Designing a minibinder for a YbaB/EbfC family protein

The target was a protein of the YbaB/EbfC DNA-binding family from Actinocatenispora. Its modelled binding site combined a short strand, the helices that follow it and nearby loop residues.

Target sequence: MPATTDHERAAGAPPREIDETWIEEAVTHYRQLERRRAELADRVAHADVTIRSGDGLVEIVVGADGAFHDVRIADAALRTLTARDLSRTVLGACQQARTAADWARQKLAEQEFGTEPFGPRG

Starting minibinder, 74 residues: MKELKVDKVLEFENGDKLVIVFPSKNGLFLWVYDKDDEDNPVKLVIISPDGEEISYNVEAEIVDGIVKYRKLNE

Structure prediction before any mutation:
Amino acid sequence: MPATTDHERAAGAPPREIDETWIEEAVTHYRQLERRRAELADRVAHADVTIRSGDGLVEIVVGADGAFHDVRIADAALRTLTARDLSRTVLGACQQARTAADWARQKLAEQEFGTEPFGPRG
Amino acid sequence: MKELKVDKVLEFENGDKLVIVFPSKNGLFLWVYDKDDEDNPVKLVIISPDGEEISYNVEAEIVDGIVKYRKLNE
Repeated sequence: MPATTDHERAAGAPPREIDETWIEEAVTHYRQLERRRAELADRVAHADVTIRSGDGLVEIVVGADGAFHDVRIADAALRTLTARDLSRTVLGACQQARTAADWARQKLAEQEFGTEPFGPRG
Repeated sequence: MKELKVDKVLEFENGDKLVIVFPSKNGLFLWVYDKDDEDNPVKLVIISPDGEEISYNVEAEIVDGIVKYRKLNE
């Protein structure tokens, strides 16, 4: 048997000879999977997660891909915190945002491919 | 020296400033600016998106919304 990882596309070895129709069906299925992966990547890139710090003074907007989009800081923070305290609050919110982004990416993948812990790669 | 575009400048009521720079996947650069010593910023704190805090002793200044900085060893 050839390599088990990437080339076995047979759908159950129909009795028909392997012909151009069977190959076209396999290519179509593969293209559909690739489109779904591309659509997931696009949804992840455009899915924003907003995290508020525990004191409510800082909001971090992050994409599900982990990219930081914005930091929002309430005016009250500038009256109640030192600059160093605020920098620590921002760090904590960033850590929470990264965790939330990972969770959001997993949820989007579950919606697209089901709840497979390893994904289709095997 | 590296040059980064400043994304936010926050002015505190006591006159301190906090400068925030968003290097994409490299996290946040924070610059604490003491109101009583505007020519000598207190320090640059760099916060990674991975949540690891990195603090550097740096030479840094802000000119026309751009942070110029250079890491100092230790």

On the target, the site ran from F68 through the strand bearing D70, V71 and I73, past L78 and a short loop, and along a helix from A83 to R98. All structures and binding outcomes here were computed, with no experimental measurements behind them. Each variant was compared with the working design, meaning the best one so far. At first that was the starting binder, which could not be placed on the target with confidence.

The first variant carried F12M and was predicted to bind tighter than the starting design. With methionine in place of phenylalanine on its second strand, the binder took up a defined position, and M12 nestled against target residues L78, L81, T82, A83 and L86. A flexible nonpolar chain may have fitted this leucine-rich corner better than a rigid ring. F12M became part of the working design.

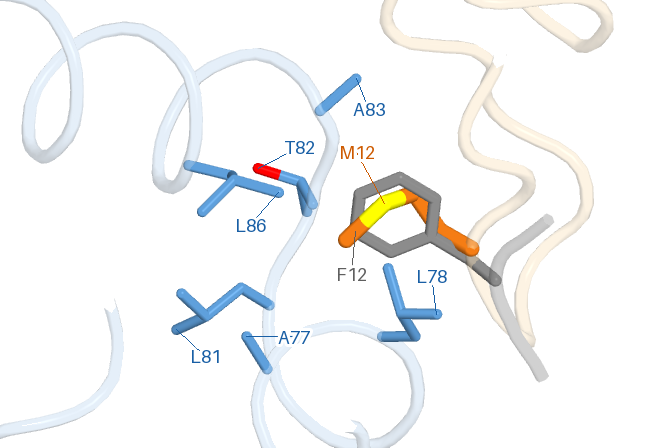
F12M is shown with target residues A77, L78, L81, T82, A83 and L86, with the old side chain gray, the new one orange and the target residues blue. Throughout, dashed lines are the polar contacts of just the one model drawn; the discussion ignores those that don't recur across predictions.

In the presence of D16L, predicted binding was greatly diminished. D16, on the binder's third strand, had rested against target A83 and formed a hydrogen bond to its backbone. Leucine's side chain cannot make that bond, which may be why this variant had no reliable placement. D16 stayed.

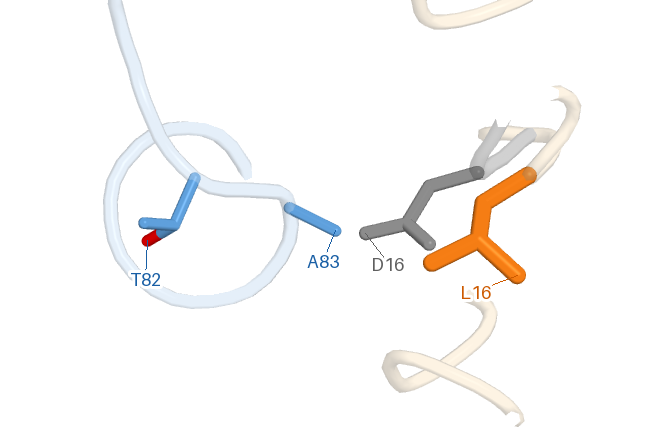
D16L is shown beside target residues T82 and A83.

Carrying L18R, the binder was expected to bind far worse than the working design. L18, also on the third strand, had lain against L86 and S87 of the target helix, and with arginine no convincing complex emerged. A long, charged side chain was probably hard to accommodate next to the target's leucine.

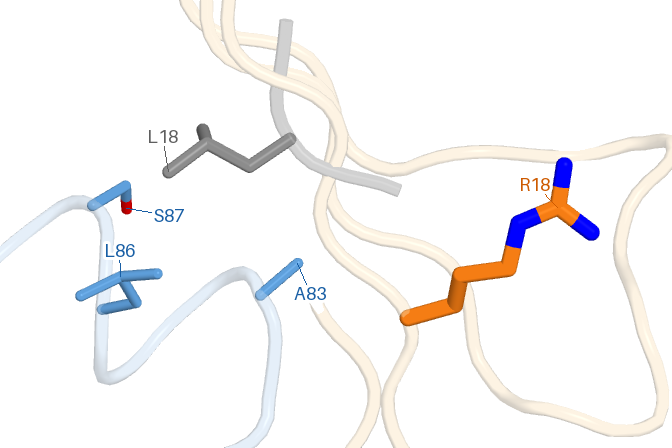
L18R, overlaid on the earlier design's pose, is shown with target residues A83, L86 and S87.

Relative to the working design, L28Y left the computed association about the same. L28, on the binder's fourth strand, had contacted target C94, whereas tyrosine only grazed target R98. Elsewhere, binder V32 lost its contact with target R84. These losses carried no evident cost, but the substitution brought no gain and was not kept.

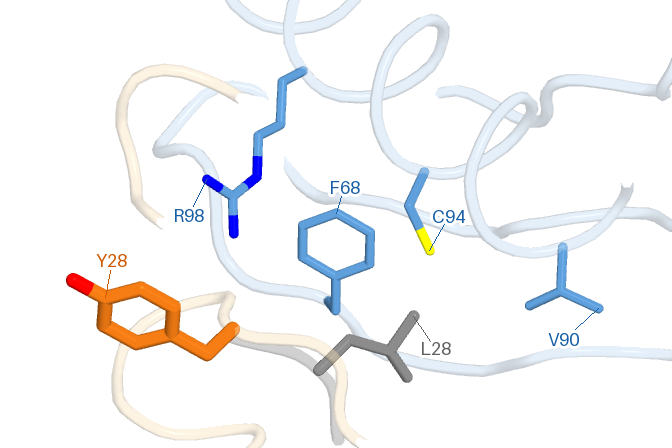
L28Y is shown with target residues F68, V90, C94 and R98.

Introduced into the working design, L18H produced a large loss in predicted binding. Leucine's packing against target L86 and S87 gave way to an uncertain placement of the whole binder. Histidine is shorter than arginine and often neutral, but its flat, polar ring seemed a poor replacement for a hydrocarbon chain here.

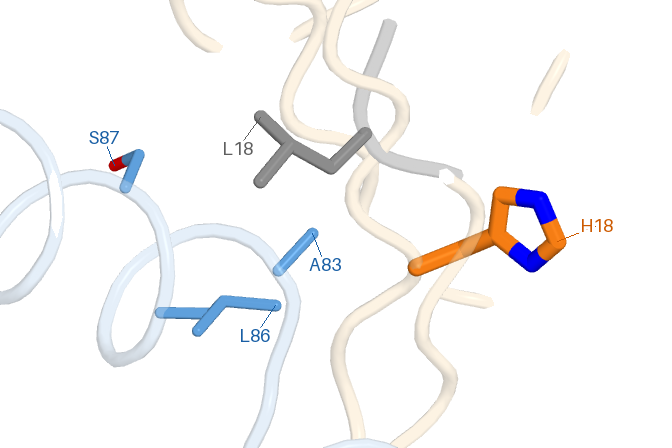
L18H, overlaid on the earlier design's pose, is shown with target residues A83, L86 and S87.

The L18Y variant was modelled as binding much more weakly than the working design. It had no well-defined position on the target, so no new contacts could be trusted. Tyrosine offers plenty of nonpolar surface, but its ring and hydroxyl may have been too bulky for the space beside target L86 and S87.

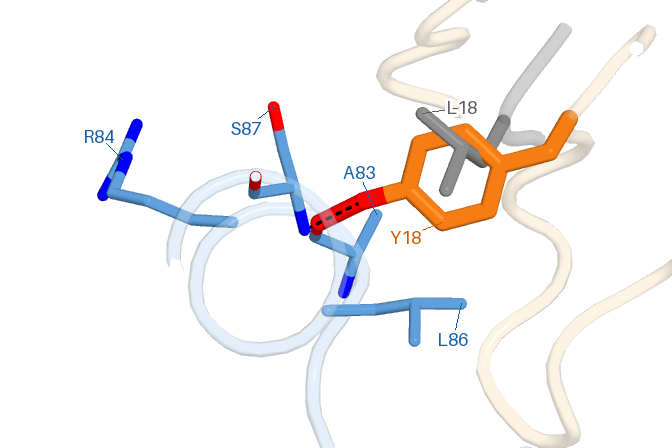
L18Y is shown with target residues A83, R84, L86 and S87.

With M12G present, binding appeared diminished in the prediction. Glycine removed the side chain that had reached across target L78, L81, T82, A83 and L86, and the binder no longer settled convincingly. Lost packing was the likely cause, although glycine can also loosen a strand. M12 was retained.

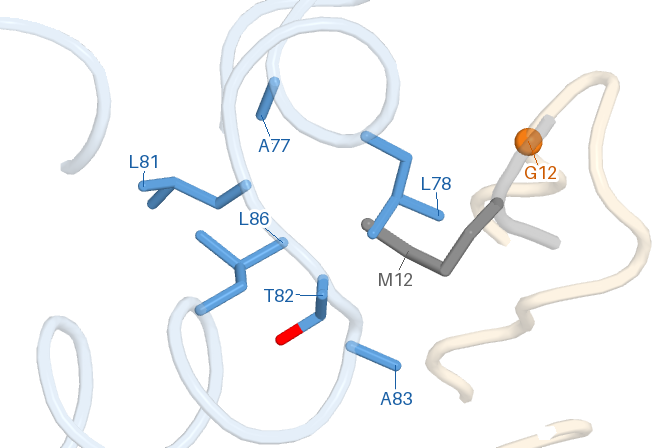
M12G is shown with target residues A77, L78, L81, T82, A83 and L86.

Carrying K8I, the binder was predicted to bind worse than the working design. K8, on its second strand, had leaned on target V71 and hydrogen-bonded to that residue's backbone. With isoleucine the binding arrangement became uncertain. Isoleucine suits strands but lacks lysine's reach and amino group, which suggested that the polar contact mattered.

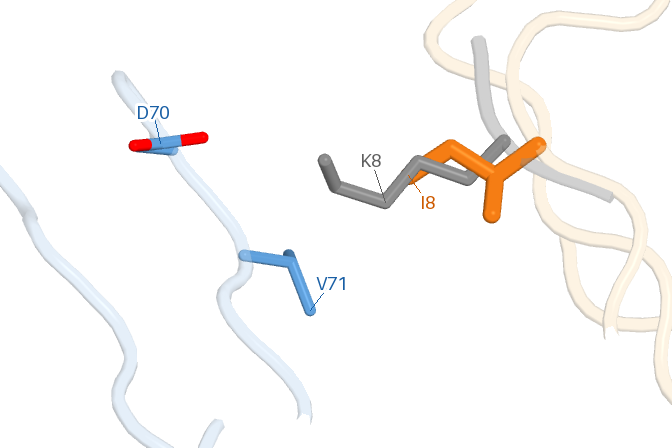
K8I is shown beside target residues D70 and V71.

Compared with the working design, D16P sharply weakened the modelled association and left no dependable pose. Like leucine, proline could not reproduce aspartate's hydrogen bond to the backbone of target A83. It may also have distorted the binder's strand, but the missing bond offered one explanation for both results.

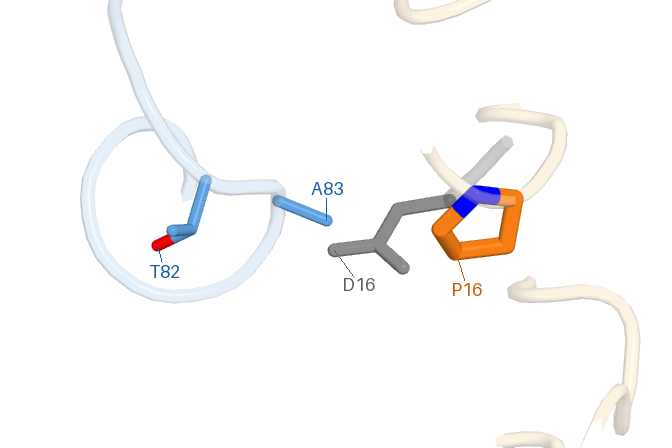
D16P is shown beside target residues T82 and A83.

Placed in the working design, V45F produced essentially no change in predicted binding. V45, on the binder's fifth strand, had only brushed target L91, and phenylalanine made no consistent contact with the target. The extra hydrophobic bulk apparently found nothing to grip, and valine remained.

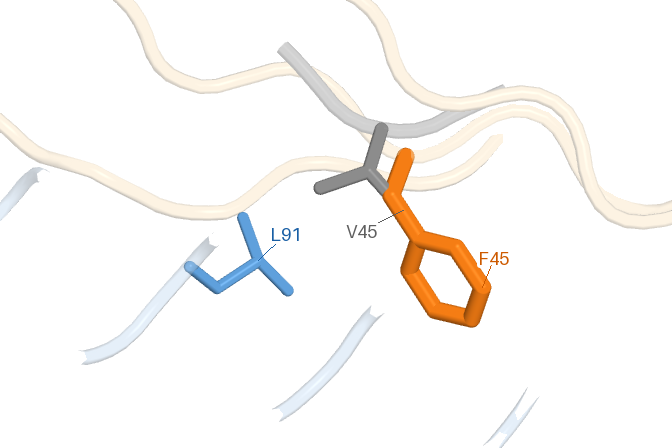
V45F is shown with target residue L91.

The I20E variant was expected to bind far more weakly than the working design. I20, on the binder's third strand, had made only glancing contact with target V71, yet glutamate left the complex without a credible arrangement. So light a contact did not explain the loss by itself. The charge may have been unwelcome in nonpolar surroundings, either at the interface or within the binder.

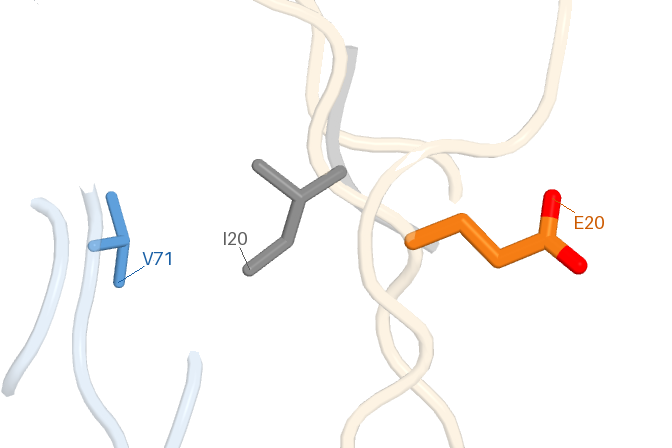
I20E, overlaid on the earlier design's pose, is shown with target residue V71.

In the presence of M12Q, computed binding fell steeply. Methionine had filled the patch around target L78 and L86, while the glutamine variant could not be positioned reliably. Because the two side chains are similar in length and flexibility, the comparison pointed to a need for nonpolar character as well as reach.

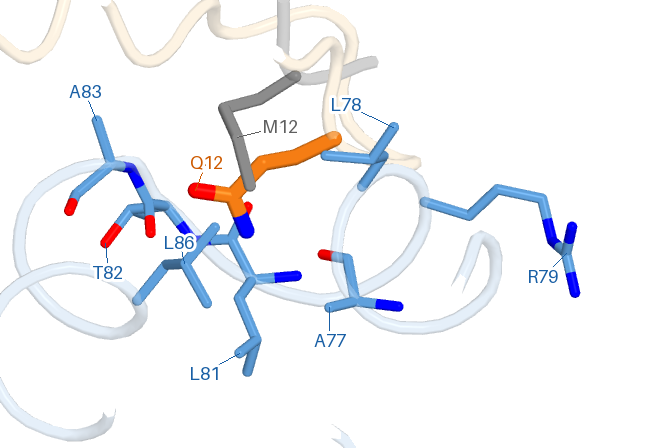
M12Q, overlaid on the earlier design's pose, is shown with target residues including L78, L81, T82, A83 and L86.

Carrying N26G, the binder was predicted to bind better than the working design. Neither asparagine nor glycine at this binder loop position made lasting contact with the target, so the contacts did not explain the gain. Glycine's backbone freedom may have eased the turn. N26G joined F12M in the working design.

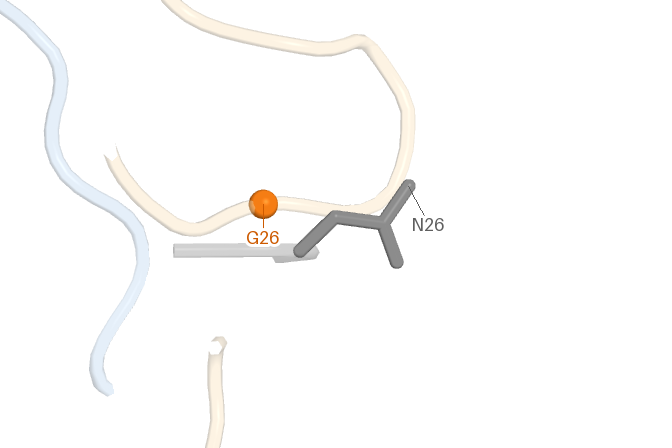
N26G is shown with no target residue close enough to be drawn.

Relative to this updated design, F22I strengthened the predicted association. F22, in a binder loop, had spread across target F68, H69, D70 and V71, while isoleucine touched only F68 and D70. The smaller, still hydrophobic side chain may have let the surrounding surfaces seat more comfortably, even though it reached less of the target itself. The working design now carried F12M/F22I/N26G.

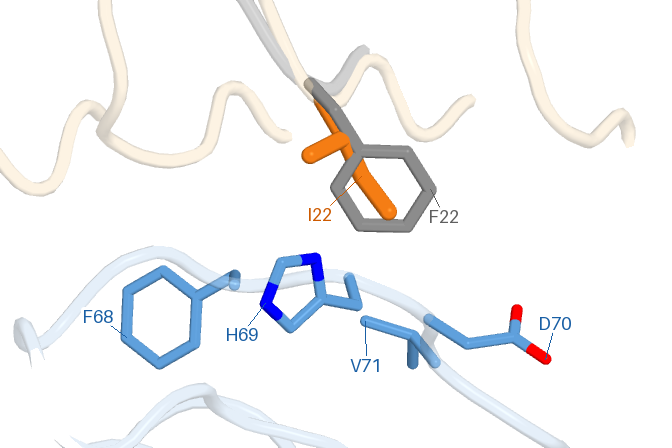
F22I is shown with target residues F68, H69, D70 and V71.

Introduced into the working design, G51E produced a large loss in modelled binding. Both glycine and glutamate, on the binder's sixth strand, merely skimmed target R98, so the new negative charge gained no salt bridge. The backbone of binder S48 even acquired a hydrogen bond to R98. These contacts did not account for the loss, which may instead have reflected a backbone shape that favored glycine. G51 stayed.

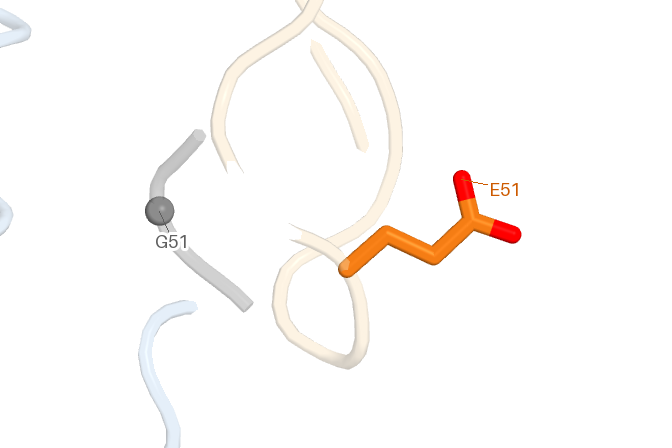
G51E is shown with the old binder overlaid on the new pose and no target residue close enough to be drawn.

The L18I variant was predicted to bind much more weakly than the working design. Leucine had contacted target L86 and S87, whereas isoleucine met A83 and L86. The two residues are equal in size and both hydrophobic, but isoleucine branches closer to the backbone. Together with the arginine, histidine and tyrosine results, this suggested that the position depended on leucine's particular shape.

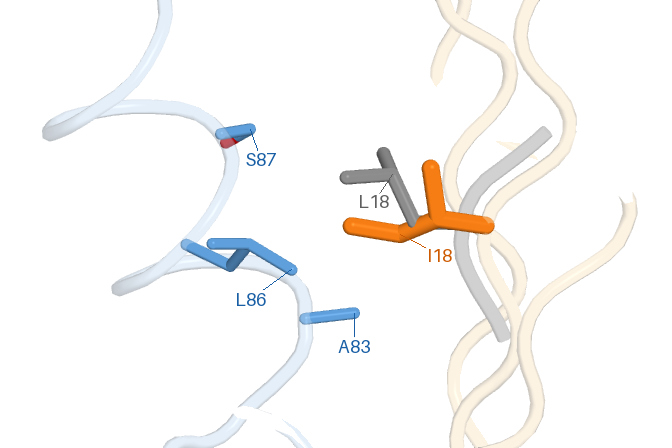
L18I is shown with target residues A83, L86 and S87.

The best design overall was F12M/F22I/N26G, which had a confidently modelled interface and was predicted to bind far better than the start.

Its sequence: MKELKVDKVLEMENGDKLVIVIPSKGGLFLWVYDKDDEDNPVKLVIISPDGEEISYNVEAEIVDGIVKYRKLNE

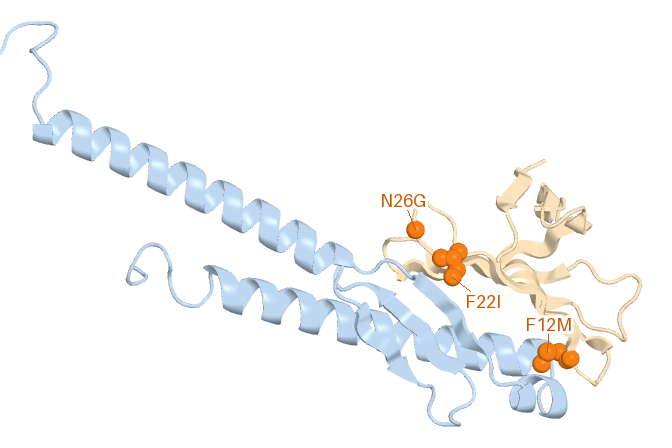
The whole final complex is shown with the target pale blue, the binder pale orange and the side chains changed by F12M/F22I/N26G as orange spheres.

For this target, the predictions favored a largely hydrophobic sheet face with well-placed polar contacts. Binder M12 lay against target L78, T82, A83 and L86, binder L10 against I73 and L78, and binder L18 against L86 and S87. The binder's I20, I22 and L28 together covered target F68, D70 and V71, while its L30, V32, V45 and I47 lined the target helix from A83 to C94. Among the polar contacts, binder K8 now formed a salt bridge with target D70, and binder D16 kept its hydrogen bond to the A83 backbone. Backbone groups added hydrogen bonds from binder E13 to target L78 and from binder P49 and D50 to target R98.

The binder side chains favored by the predictions were a flexible, nonpolar methionine at 12, leucine specifically at 18, isoleucine at 20 and 22, and hydrogen-bonding lysine and aspartate at 8 and 16. Glycine was preferred at 26 and 51 despite little or no target contact, and aromatic rings at 28 and 45 added nothing. The modelled outcomes argued against trading the polar contacts at 8 and 16 for nonpolar ones, putting polar or charged groups at 12, 18 or 20, removing the side chain at 12, or changing the shape at 18 even subtly.